The starting design is an antibody Fv that sits across the strands and a neighbouring helix of its target, an N-acetyltransferase from Actinomycetota. All structures here are computer models, and all effects on binding are predicted from them rather than measured.

Target: MPIEVVDNAAESRFEILVDGKVAGFADYLLLPTKIVFTHTEVRSEYEGQGLASRLIKHALDVSRDTGLTVVPQCPYVTRLIERNPEYKDLLDASVTG

Starting design: VH: QVQLVQSGAEVKKPGASVKVSCKASGYTSTDQDINWVRQAPGQGLEWMGEIYFRSGFIYYDEKFQGRVTMTRDTSISTAYMELSRLRSDDTAVYYCARRDKGSPKREEYWGQGTTVTVSS VL: DIQMTQSPSFLSASVGDRVTITCRASQSIQIKLAWYQQKPEKAPKRLIYKASILQSGVPSRFSGSGSGTEFTLTISSLQPEDFATYYCQQDYMLPRTFGQGTKLEIK

Co-folded model of the target and the binder:
């Protein structure tokens, strides 16, 4: 059962795919130096499998690799960063200030 | 179906403020963004900013930063745009536009426009 | 900010003509481009999104193409109701930006 996280730029969201089907997504907005995560969702039949955590960690890793700071505007991303302090350095100055 | 109805025309003096409302009627999803766009007489479209209904996230074009406030009241499906310290070059038709990101049809709706005239 | 430049700014054509309007972005916007039609004293109407997808109810004589920085809107056989001003808009990055417009008039 392959699990894959992709950046669906046409839809402005990261998607986590299970066996080629969208199981969850993280919506984003781009600014020149920042990425804003506005909504995260995992379909009910896939809940309890750590898919939201896997999705968001991948999205944050891509944001770091792309040189973007992060503005969390959804609870999943906020909580994920709280629980994983290695991502705190990505937080945009507007969030910490 | 979905219809966006904006508040009526306004005549204002320089230095005043205006608040334009944009109410959706008909079925609407919570996964939407509301854009505000204005058009001065004989000119092109000028994007002012957007507000996301679900998250409450707001972004203003730099030109309007410090003078514009965008808000929403989800209980009555209404968005607001307030522009302060009005100048004569703020004379324009102000439109709201709603983009339904959560709909498979990707529908986009526009209000009828609100004419704001700023003159001494 | 991403600048959107349309050409031509003004176009005169006859019913039945094929017309093409171009839009250039100052940086890649991938396919995140929309085309709008606006008639006098009316709100704009979105014709095309994601560069090439027709909005529901838009006649098939309208088509869009392009990716990256260069995009086109084509009307294959101009009808009387197509005389309007056309705008492109990028939806890739905040702030969203419009092109300056192309006024299409009857010859």
């Amino acid at each position: 059962m392959p699990i894959e996280v992709v950046d669906n730029a046409a839809e402005s969201r990261f998607e986590i795919l299970v066996d080629g089907k969208v199981a969850g997504f993280a919506d984003y907005l781009l600014l020149p130096t920042k990425i804003v995560f506005t909504h995260t969702e995992v379909r009910s039949e896939y809940e309890g499998q750590g898919l939201a955590s896997r999705l968001i960690k991948h999205a944050l890793d891509v944001s770091r690799d792309t040189g973007l700071t992060v503005v969390p505007q959804c609870p999943y991303v906020t909580r994920l960063i709280e629980r994983n302090p290695e991502y705190k350095d990505l937080l945009d100055a507007s969030v910490t200030g | 179906q979905v219809q966006l109805v904006q508040s009526g025309a306004e005549v204002k003096k320089p230095g005043a403020s205006v608040k334009v409302s944009c109410k959706a009627s008909g079925y609407t999803s919570t996964d939407q963004d509301i854009n505000w766009v204005r058009q001065a007489p004989g000119q092109g479209l000028e994007w002012m900013g957007e507000i996301y209904f679900r998250s409450g996230f707001i972004y203003y074009d730099e030109k309007f930063q410090g003078r514009v406030t965008m808000t929403r009241d989800t209980s009555i499906s209404t968005a607001y745009m307030e522009l302060s310290r009005l100048r004569s070059d703020d004379t324009a038709v102000y439109y709201c536009a709603r983009r339904d990101k959560g709909s498979p049809k990707r529908e986009e709706y526009w209000g009828q426009g609100t004419t704001v005239t700023v003159s001494s | 900010d991403i600048q959107m430049t349309q050409s031509p700014s003004f176009l005169s054509a006859s019913v039945g003509d094929r017309v093409t309007i171009t839009c250039r972005a100052s940086q890649s916007i991938q396919i995140k481009l929309a085309w709008y039609q606006q008639k006098p004293e009316k709100a704009p109407k979105r014709l095309i999104y994601k560069a090439s997808i027709l909005q529901s109810g838009v006649p098939s004589r309208f088509s869009g193409s392009g990716s990256g920085t260069e995009f086109t809107l084509t009307i294959s056989s101009l009808q009387p109701e197509d005389f309007a001003t056309y705008y492109c808009q990028q939806d890739y990055m905040l702030p969203r930006t419009f092109g300056q417009g192309t006024k299409l008039e009857i010859k």

Residues are numbered sequentially along each chain. The third light-chain loop lies against target Leu29 to Pro32, while the second heavy-chain loop covers target Leu29, Leu31, Val36, His39 and Gln73. At the helix, the first light-chain loop meets target Ala10, and light-chain Lys50 and heavy-chain Arg106 form salt bridges with target Glu11. Each mutant is made from, and compared with, the best design so far, called the working design.

## Light-chain Met93 to His

Met93 rests against target Leu30, Leu31 and Pro32. Changing it to His is expected to reduce affinity greatly, and the edit is dropped. The mutant cannot be placed reliably on the target. A rigid, polar ring probably suits this nonpolar patch less well than flexible methionine.

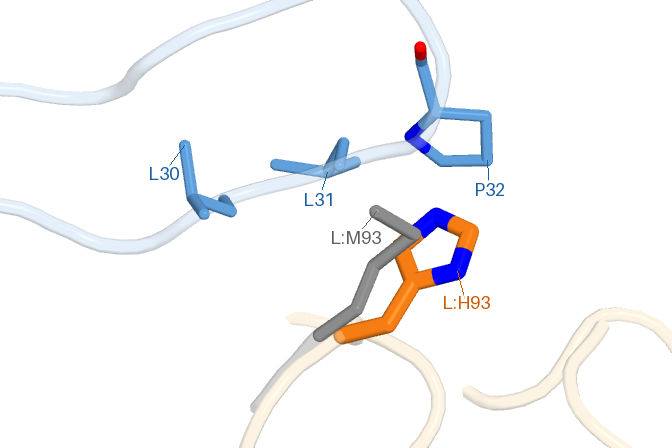
Light-chain Met93 (gray) to His (orange), overlaid on the earlier pose, with target Leu30, Leu31 and Pro32 (blue). Dashes in these pictures mark polar contacts in a single prediction; the text counts only contacts that most of the models share.

## Heavy-chain Ser55 to Asn

Ser55 grazes target Thr38 and Gln73. Asn is expected to leave affinity about the same, so Ser stays. The new residue hydrogen-bonds to the backbone of target Gln73, which may only repay the cost of displacing water.

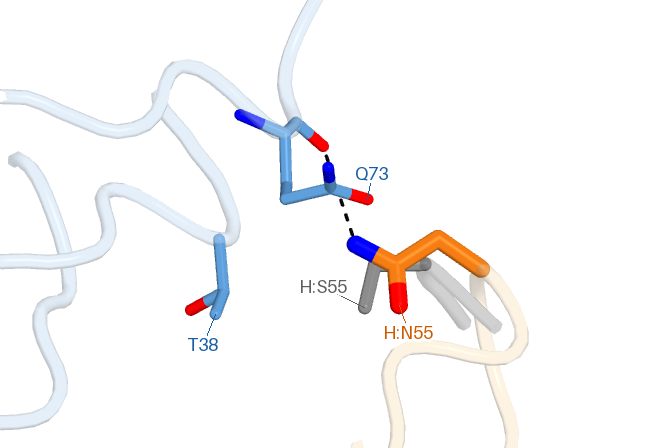
Heavy-chain Ser55 to Asn, with target Thr38 and Gln73.

## Light-chain Gln30 to Asn

Gln30 makes only glancing contact with target Ala9. Shortening it to Asn is expected to enhance affinity, and this mutant becomes the working design. Asn30 brushes both Ala9 and Ala10 of the target. A compact amide may fit better beside the helix, though such light contacts explain little.

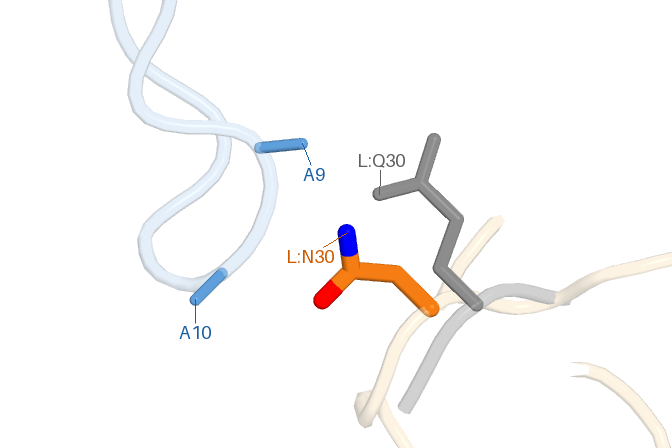
Light-chain Gln30 to Asn, with target Ala9 and Ala10.

## Heavy-chain Arg54 to Ile and Arg106 to Ile

Arg54 lies against target His39 and hydrogen-bonds to it, while Arg106 pairs with target Glu11. Replacing both is expected to reduce affinity, so the arginines remain. Neither isoleucine keeps a lasting contact with the target. The lost salt bridge is a plausible cause, but the two effects cannot be separated.

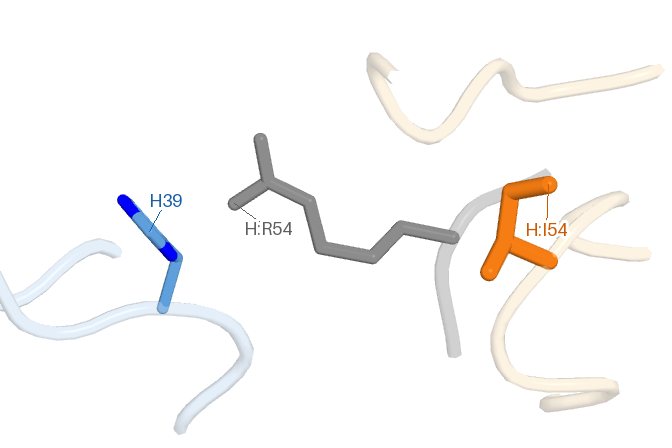
Heavy-chain Arg54 to Ile, with target His39.

## Light-chain Asn30 to Trp

Asn30 skims target Ala9 and Ala10. Trp in its place is expected to reduce affinity and is not kept. The indole presses against both alanines, but light-chain Ile31 loses its contact with target Ala10, suggesting that bulk here displaces a neighbour.

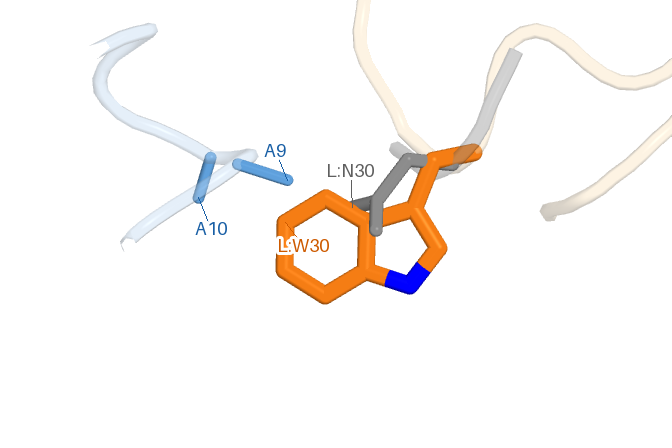
Light-chain Asn30 to Trp, with target Ala9 and Ala10.

## Light-chain Ile31 to Leu and Leu94 to Ile

Ile31 touches target Ala10. Leu94 sits against target Leu29 and Leu31 and shares a backbone hydrogen bond with target Leu30. Together the edits are expected to make little difference to affinity, and neither is adopted. All these contacts survive, as is reasonable for exchanges between nonpolar isomers. Heavy-chain Asp31 also moves away from the like-charged target Asp27, with no evident net benefit.

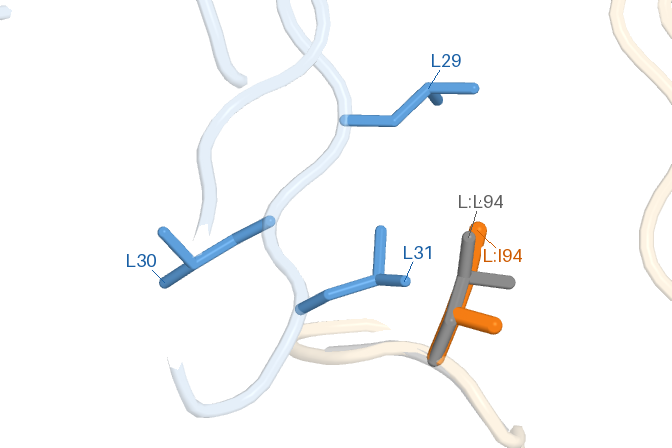
Light-chain Leu94 to Ile, with target Leu29, Leu30 and Leu31.

## Heavy-chain Ser55 to Glu

In the working design, Ser55 just reaches target Gln73. The edit to Glu is expected to reduce affinity and is set aside. Glu55 lies against target Thr38 and Gln73, and heavy-chain Asp31 draws away from target Asp27. Partly burying a carboxylate without a positive partner probably outweighs both changes.

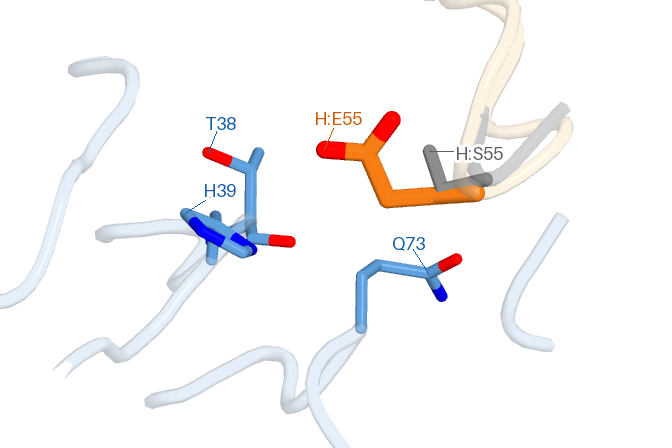
Heavy-chain Ser55 to Glu, with target Thr38, His39 and Gln73.

## Light-chain Lys32 to Trp and Met93 to Trp

Lys32 rests on target Ala10 and hydrogen-bonds to its backbone and to target Ser12. Met93 covers target Leu30 to Pro32. The paired edits are expected to reduce affinity sharply and are discarded. No dependable binding arrangement emerges. The large rings may crowd the interface, but neither can be blamed alone.

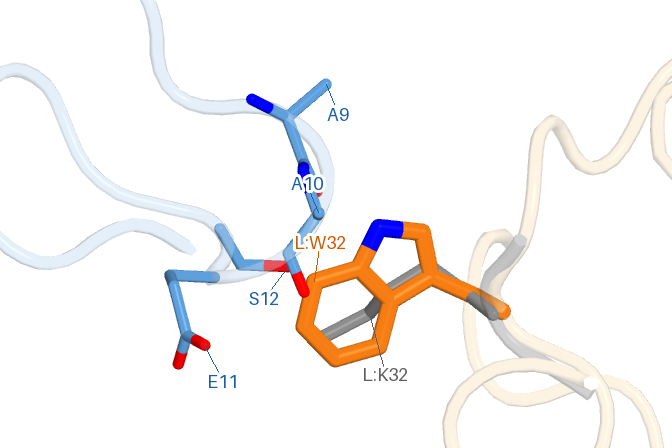
Light-chain Lys32 to Trp, overlaid on the earlier pose, with target Ala9 to Ser12.

## Light-chain Lys32 to Asp

Here Lys32, the partner of target Ala10 and Ser12, changes alone. Asp is expected to reduce affinity greatly, so Lys stays. The mutant's placement is uncertain. A short carboxylate cannot donate lysine's hydrogen bonds, and nearby target Glu11 may repel it.

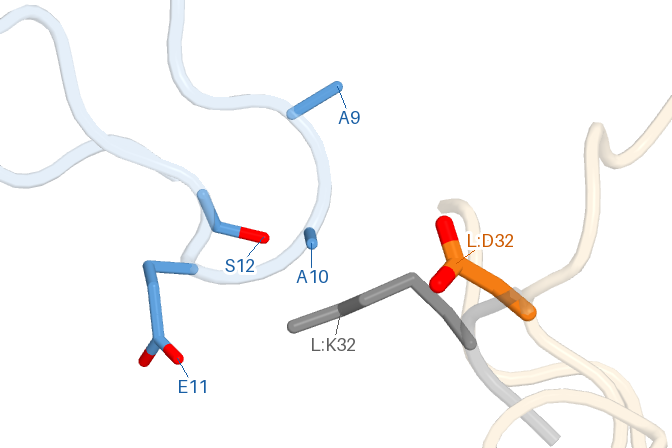
Light-chain Lys32 to Asp, with target Ala9 to Ser12.

## Light-chain Lys32 to Glu

A longer acid now replaces the lysine that bonds to target Ala10 and Ser12. This edit is expected to reduce affinity steeply and is rejected. Again the complex has no trustworthy geometry. Extra reach does not help, which points to charge or hydrogen-bond donation as the likely requirement.

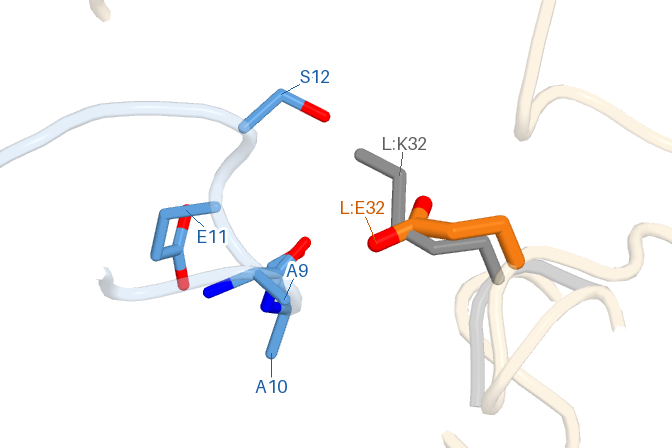
Light-chain Lys32 to Glu, with target Ala9 to Ser12.

## Heavy-chain Phe53 to Arg and Phe57 to Tyr

Phe53 has no consistent contact with the target, whereas Phe57 lies on target Leu29, Val36 and Gln73. The pair of edits is expected to enhance affinity, and both enter the working design.

Tyr57 keeps the ring's contacts, and Arg53 still has no regular partner. Nearby, heavy-chain Tyr52 settles against target Thr38 and heavy-chain Ser55 against target Gln73, while heavy-chain Asp31 is no longer close to target Asp27. The loop may seat better as a whole, although neither edit can take sole credit.

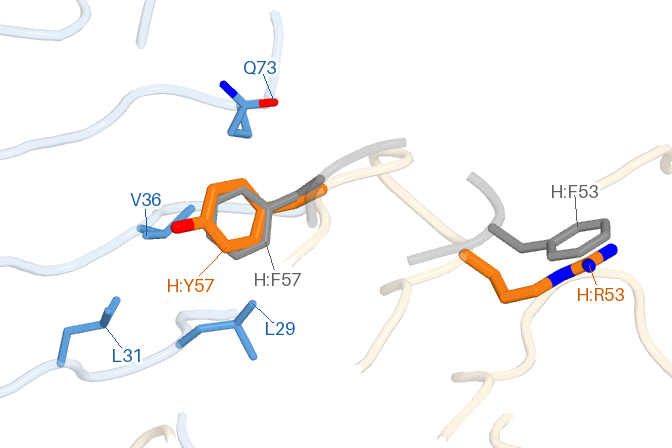
Heavy-chain Phe57 to Tyr and Phe53 to Arg, with target Leu29, Leu31, Val36 and Gln73.

## Heavy-chain Tyr52 to Glu

Tyr52 now hydrogen-bonds to target Asp27 and leans on target Leu29 and Thr38. Glu is expected to enhance affinity and is carried forward. It still meets target Leu29 and Thr38, but the hydrogen bond disappears, and heavy-chain Ser55 slips off target Gln73. These contacts do not explain the gain, especially for an acid replacing an aspartate's partner.

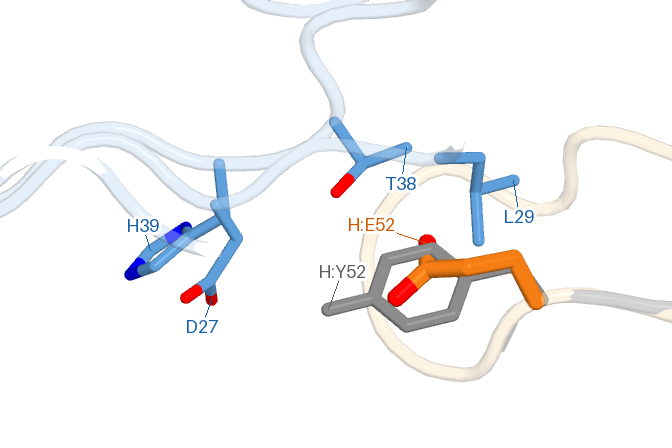
Heavy-chain Tyr52 to Glu, with target Asp27, Leu29, Thr38 and His39.

## Light-chain Lys32 to Arg

Lys32 still bonds to target Ser12 and the backbone of target Ala10. With Arg, affinity is expected to hold steady, and Lys is retained. Arg32 preserves the packing and hydrogen bond at target Ala10 but loses the bond to Ser12, while heavy-chain Ser55 regains target Gln73. A positive donor reaching the helix backbone seems to be what matters most.

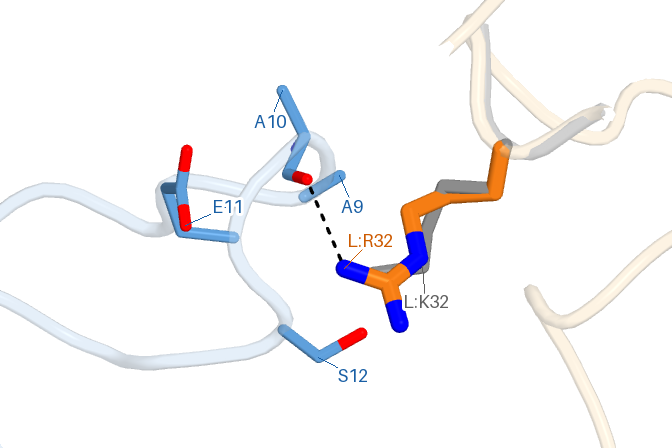
Light-chain Lys32 to Arg, with target Ala9 to Ser12.

## Light-chain Tyr92 to Leu

Tyr92 lies against target Leu30. Leu is expected to leave affinity essentially unchanged, and the working design keeps Tyr. Leu92 only grazes target Ala9 and Leu30, so the ring's closer packing appears to contribute little.

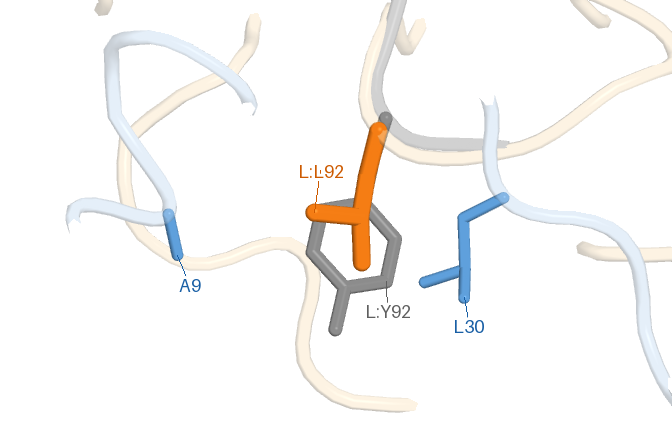
Light-chain Tyr92 to Leu, with target Ala9 and Leu30.

## Heavy-chain Ser55 to Gly and light-chain Leu94 to Thr

Ser55 now rests on target Thr38, and Leu94 spans target Leu29 and Leu31. These edits are expected to reduce affinity greatly, and both are dropped. Gly55 scarcely reaches target Thr38 and Gln73. Thr94 keeps the backbone bond to target Leu30 but loses both flanking leucines. Lost nonpolar packing is a likely cause, though glycine may also loosen its loop.

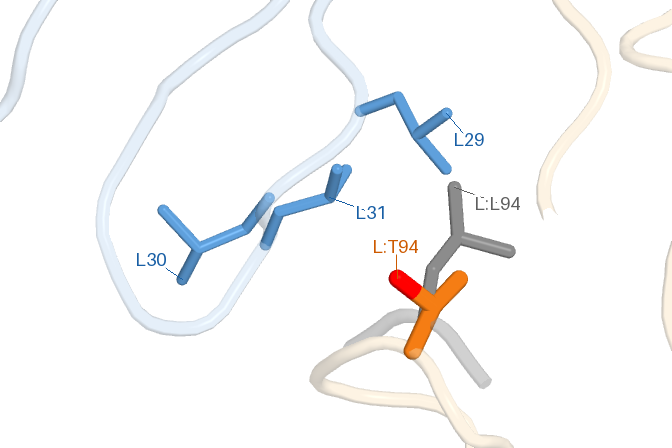
Light-chain Leu94 to Thr, with target Leu29, Leu30 and Leu31.

## Heavy-chain Ser55 to Asn in the edited loop

Ser55, against target Thr38, is changed to Asn again, now among heavy-chain Glu52, Arg53 and Tyr57. This time the edit is expected to reduce affinity, so Ser remains. Asn55 touches target Thr38 and hydrogen-bonds to the backbones of target Thr38 and Gln73. The added bonds do not account for the loss; perhaps the altered loop accommodates a larger residue less easily.

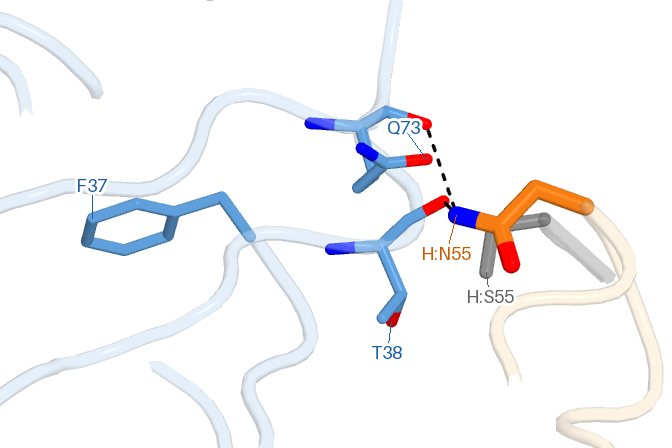
Heavy-chain Ser55 to Asn, with target Phe37, Thr38 and Gln73.

## Heavy-chain Arg54 to Lys

Arg54 lies against target His39, hydrogen-bonds to it and now also forms a salt bridge with target Glu41. Lys is expected to give much the same affinity and is not adopted. Only the packing against target His39 persists, suggesting that the polar links add little over interactions with water.

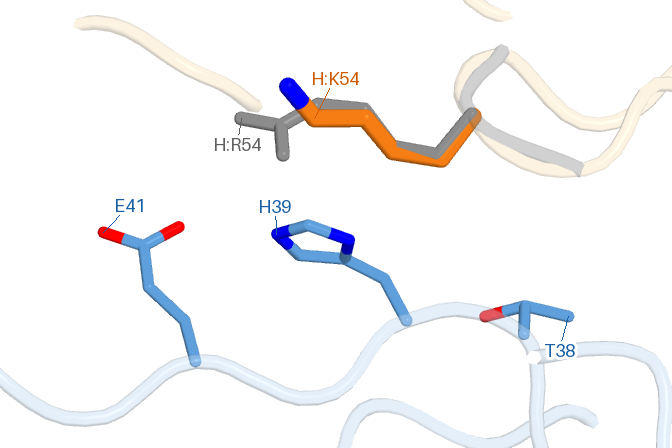
Heavy-chain Arg54 to Lys, with target Thr38, His39 and Glu41.

## Heavy-chain Arg54 to Asn

This edit shortens and neutralises the side chain that engages target His39 and Glu41. No appreciable change in affinity is expected, and Arg stays. Asn54 keeps only the packing against target His39, while heavy-chain Ser55 gains contact with target Gln73. Positive charge therefore appears dispensable here.

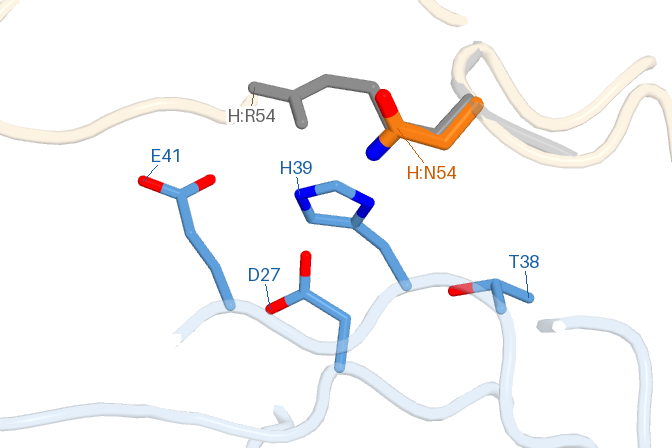
Heavy-chain Arg54 to Asn, with target Asp27, Thr38, His39 and Glu41.

## The final design and what the target favors

The best design overall carries light-chain Gln30 to Asn and heavy-chain Tyr52 to Glu, Phe53 to Arg and Phe57 to Tyr. Together these edits are expected to enhance affinity greatly over the start, and the interface is modelled with confidence.

Final design: VH: QVQLVQSGAEVKKPGASVKVSCKASGYTSTDQDINWVRQAPGQGLEWMGEIERRSGYIYYDEKFQGRVTMTRDTSISTAYMELSRLRSDDTAVYYCARRDKGSPKREEYWGQGTTVTVSS VL: DIQMTQSPSFLSASVGDRVTITCRASQSINIKLAWYQQKPEKAPKRLIYKASILQSGVPSRFSGSGSGTEFTLTISSLQPEDFATYYCQQDYMLPRTFGQGTKLEIK

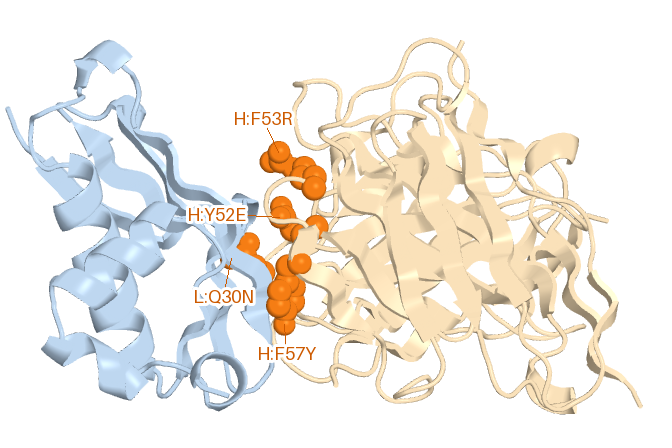
The final complex, with the target pale blue, the binder pale orange and side chains that differ from the start as orange spheres.

The predictions favor nonpolar cover for target Leu29 to Pro32, supplied by light-chain Met93 and by Leu or Ile at light-chain 94, whose backbone bonds to target Leu30. At the helix they favor a long, positive donor, Lys or Arg, at light-chain 32 and compact Asn at light-chain 30, with light-chain Lys50 and heavy-chain Arg106 paired to target Glu11. Over the strands, the preferred heavy-chain loop combines Glu52, Arg53, small Ser55 and aromatic Tyr57, beside the untested Tyr59. Heavy-chain 54 and light-chain 92 allow some latitude.

The predictions disfavor acids at light-chain 32, His at light-chain 93, bulk at light-chain 30, and Glu or, in the final loop, Asn at heavy-chain 55. Paired edits also caution against giving up the nonpolar packing at light-chain 94 or the salt bridge from heavy-chain Arg106.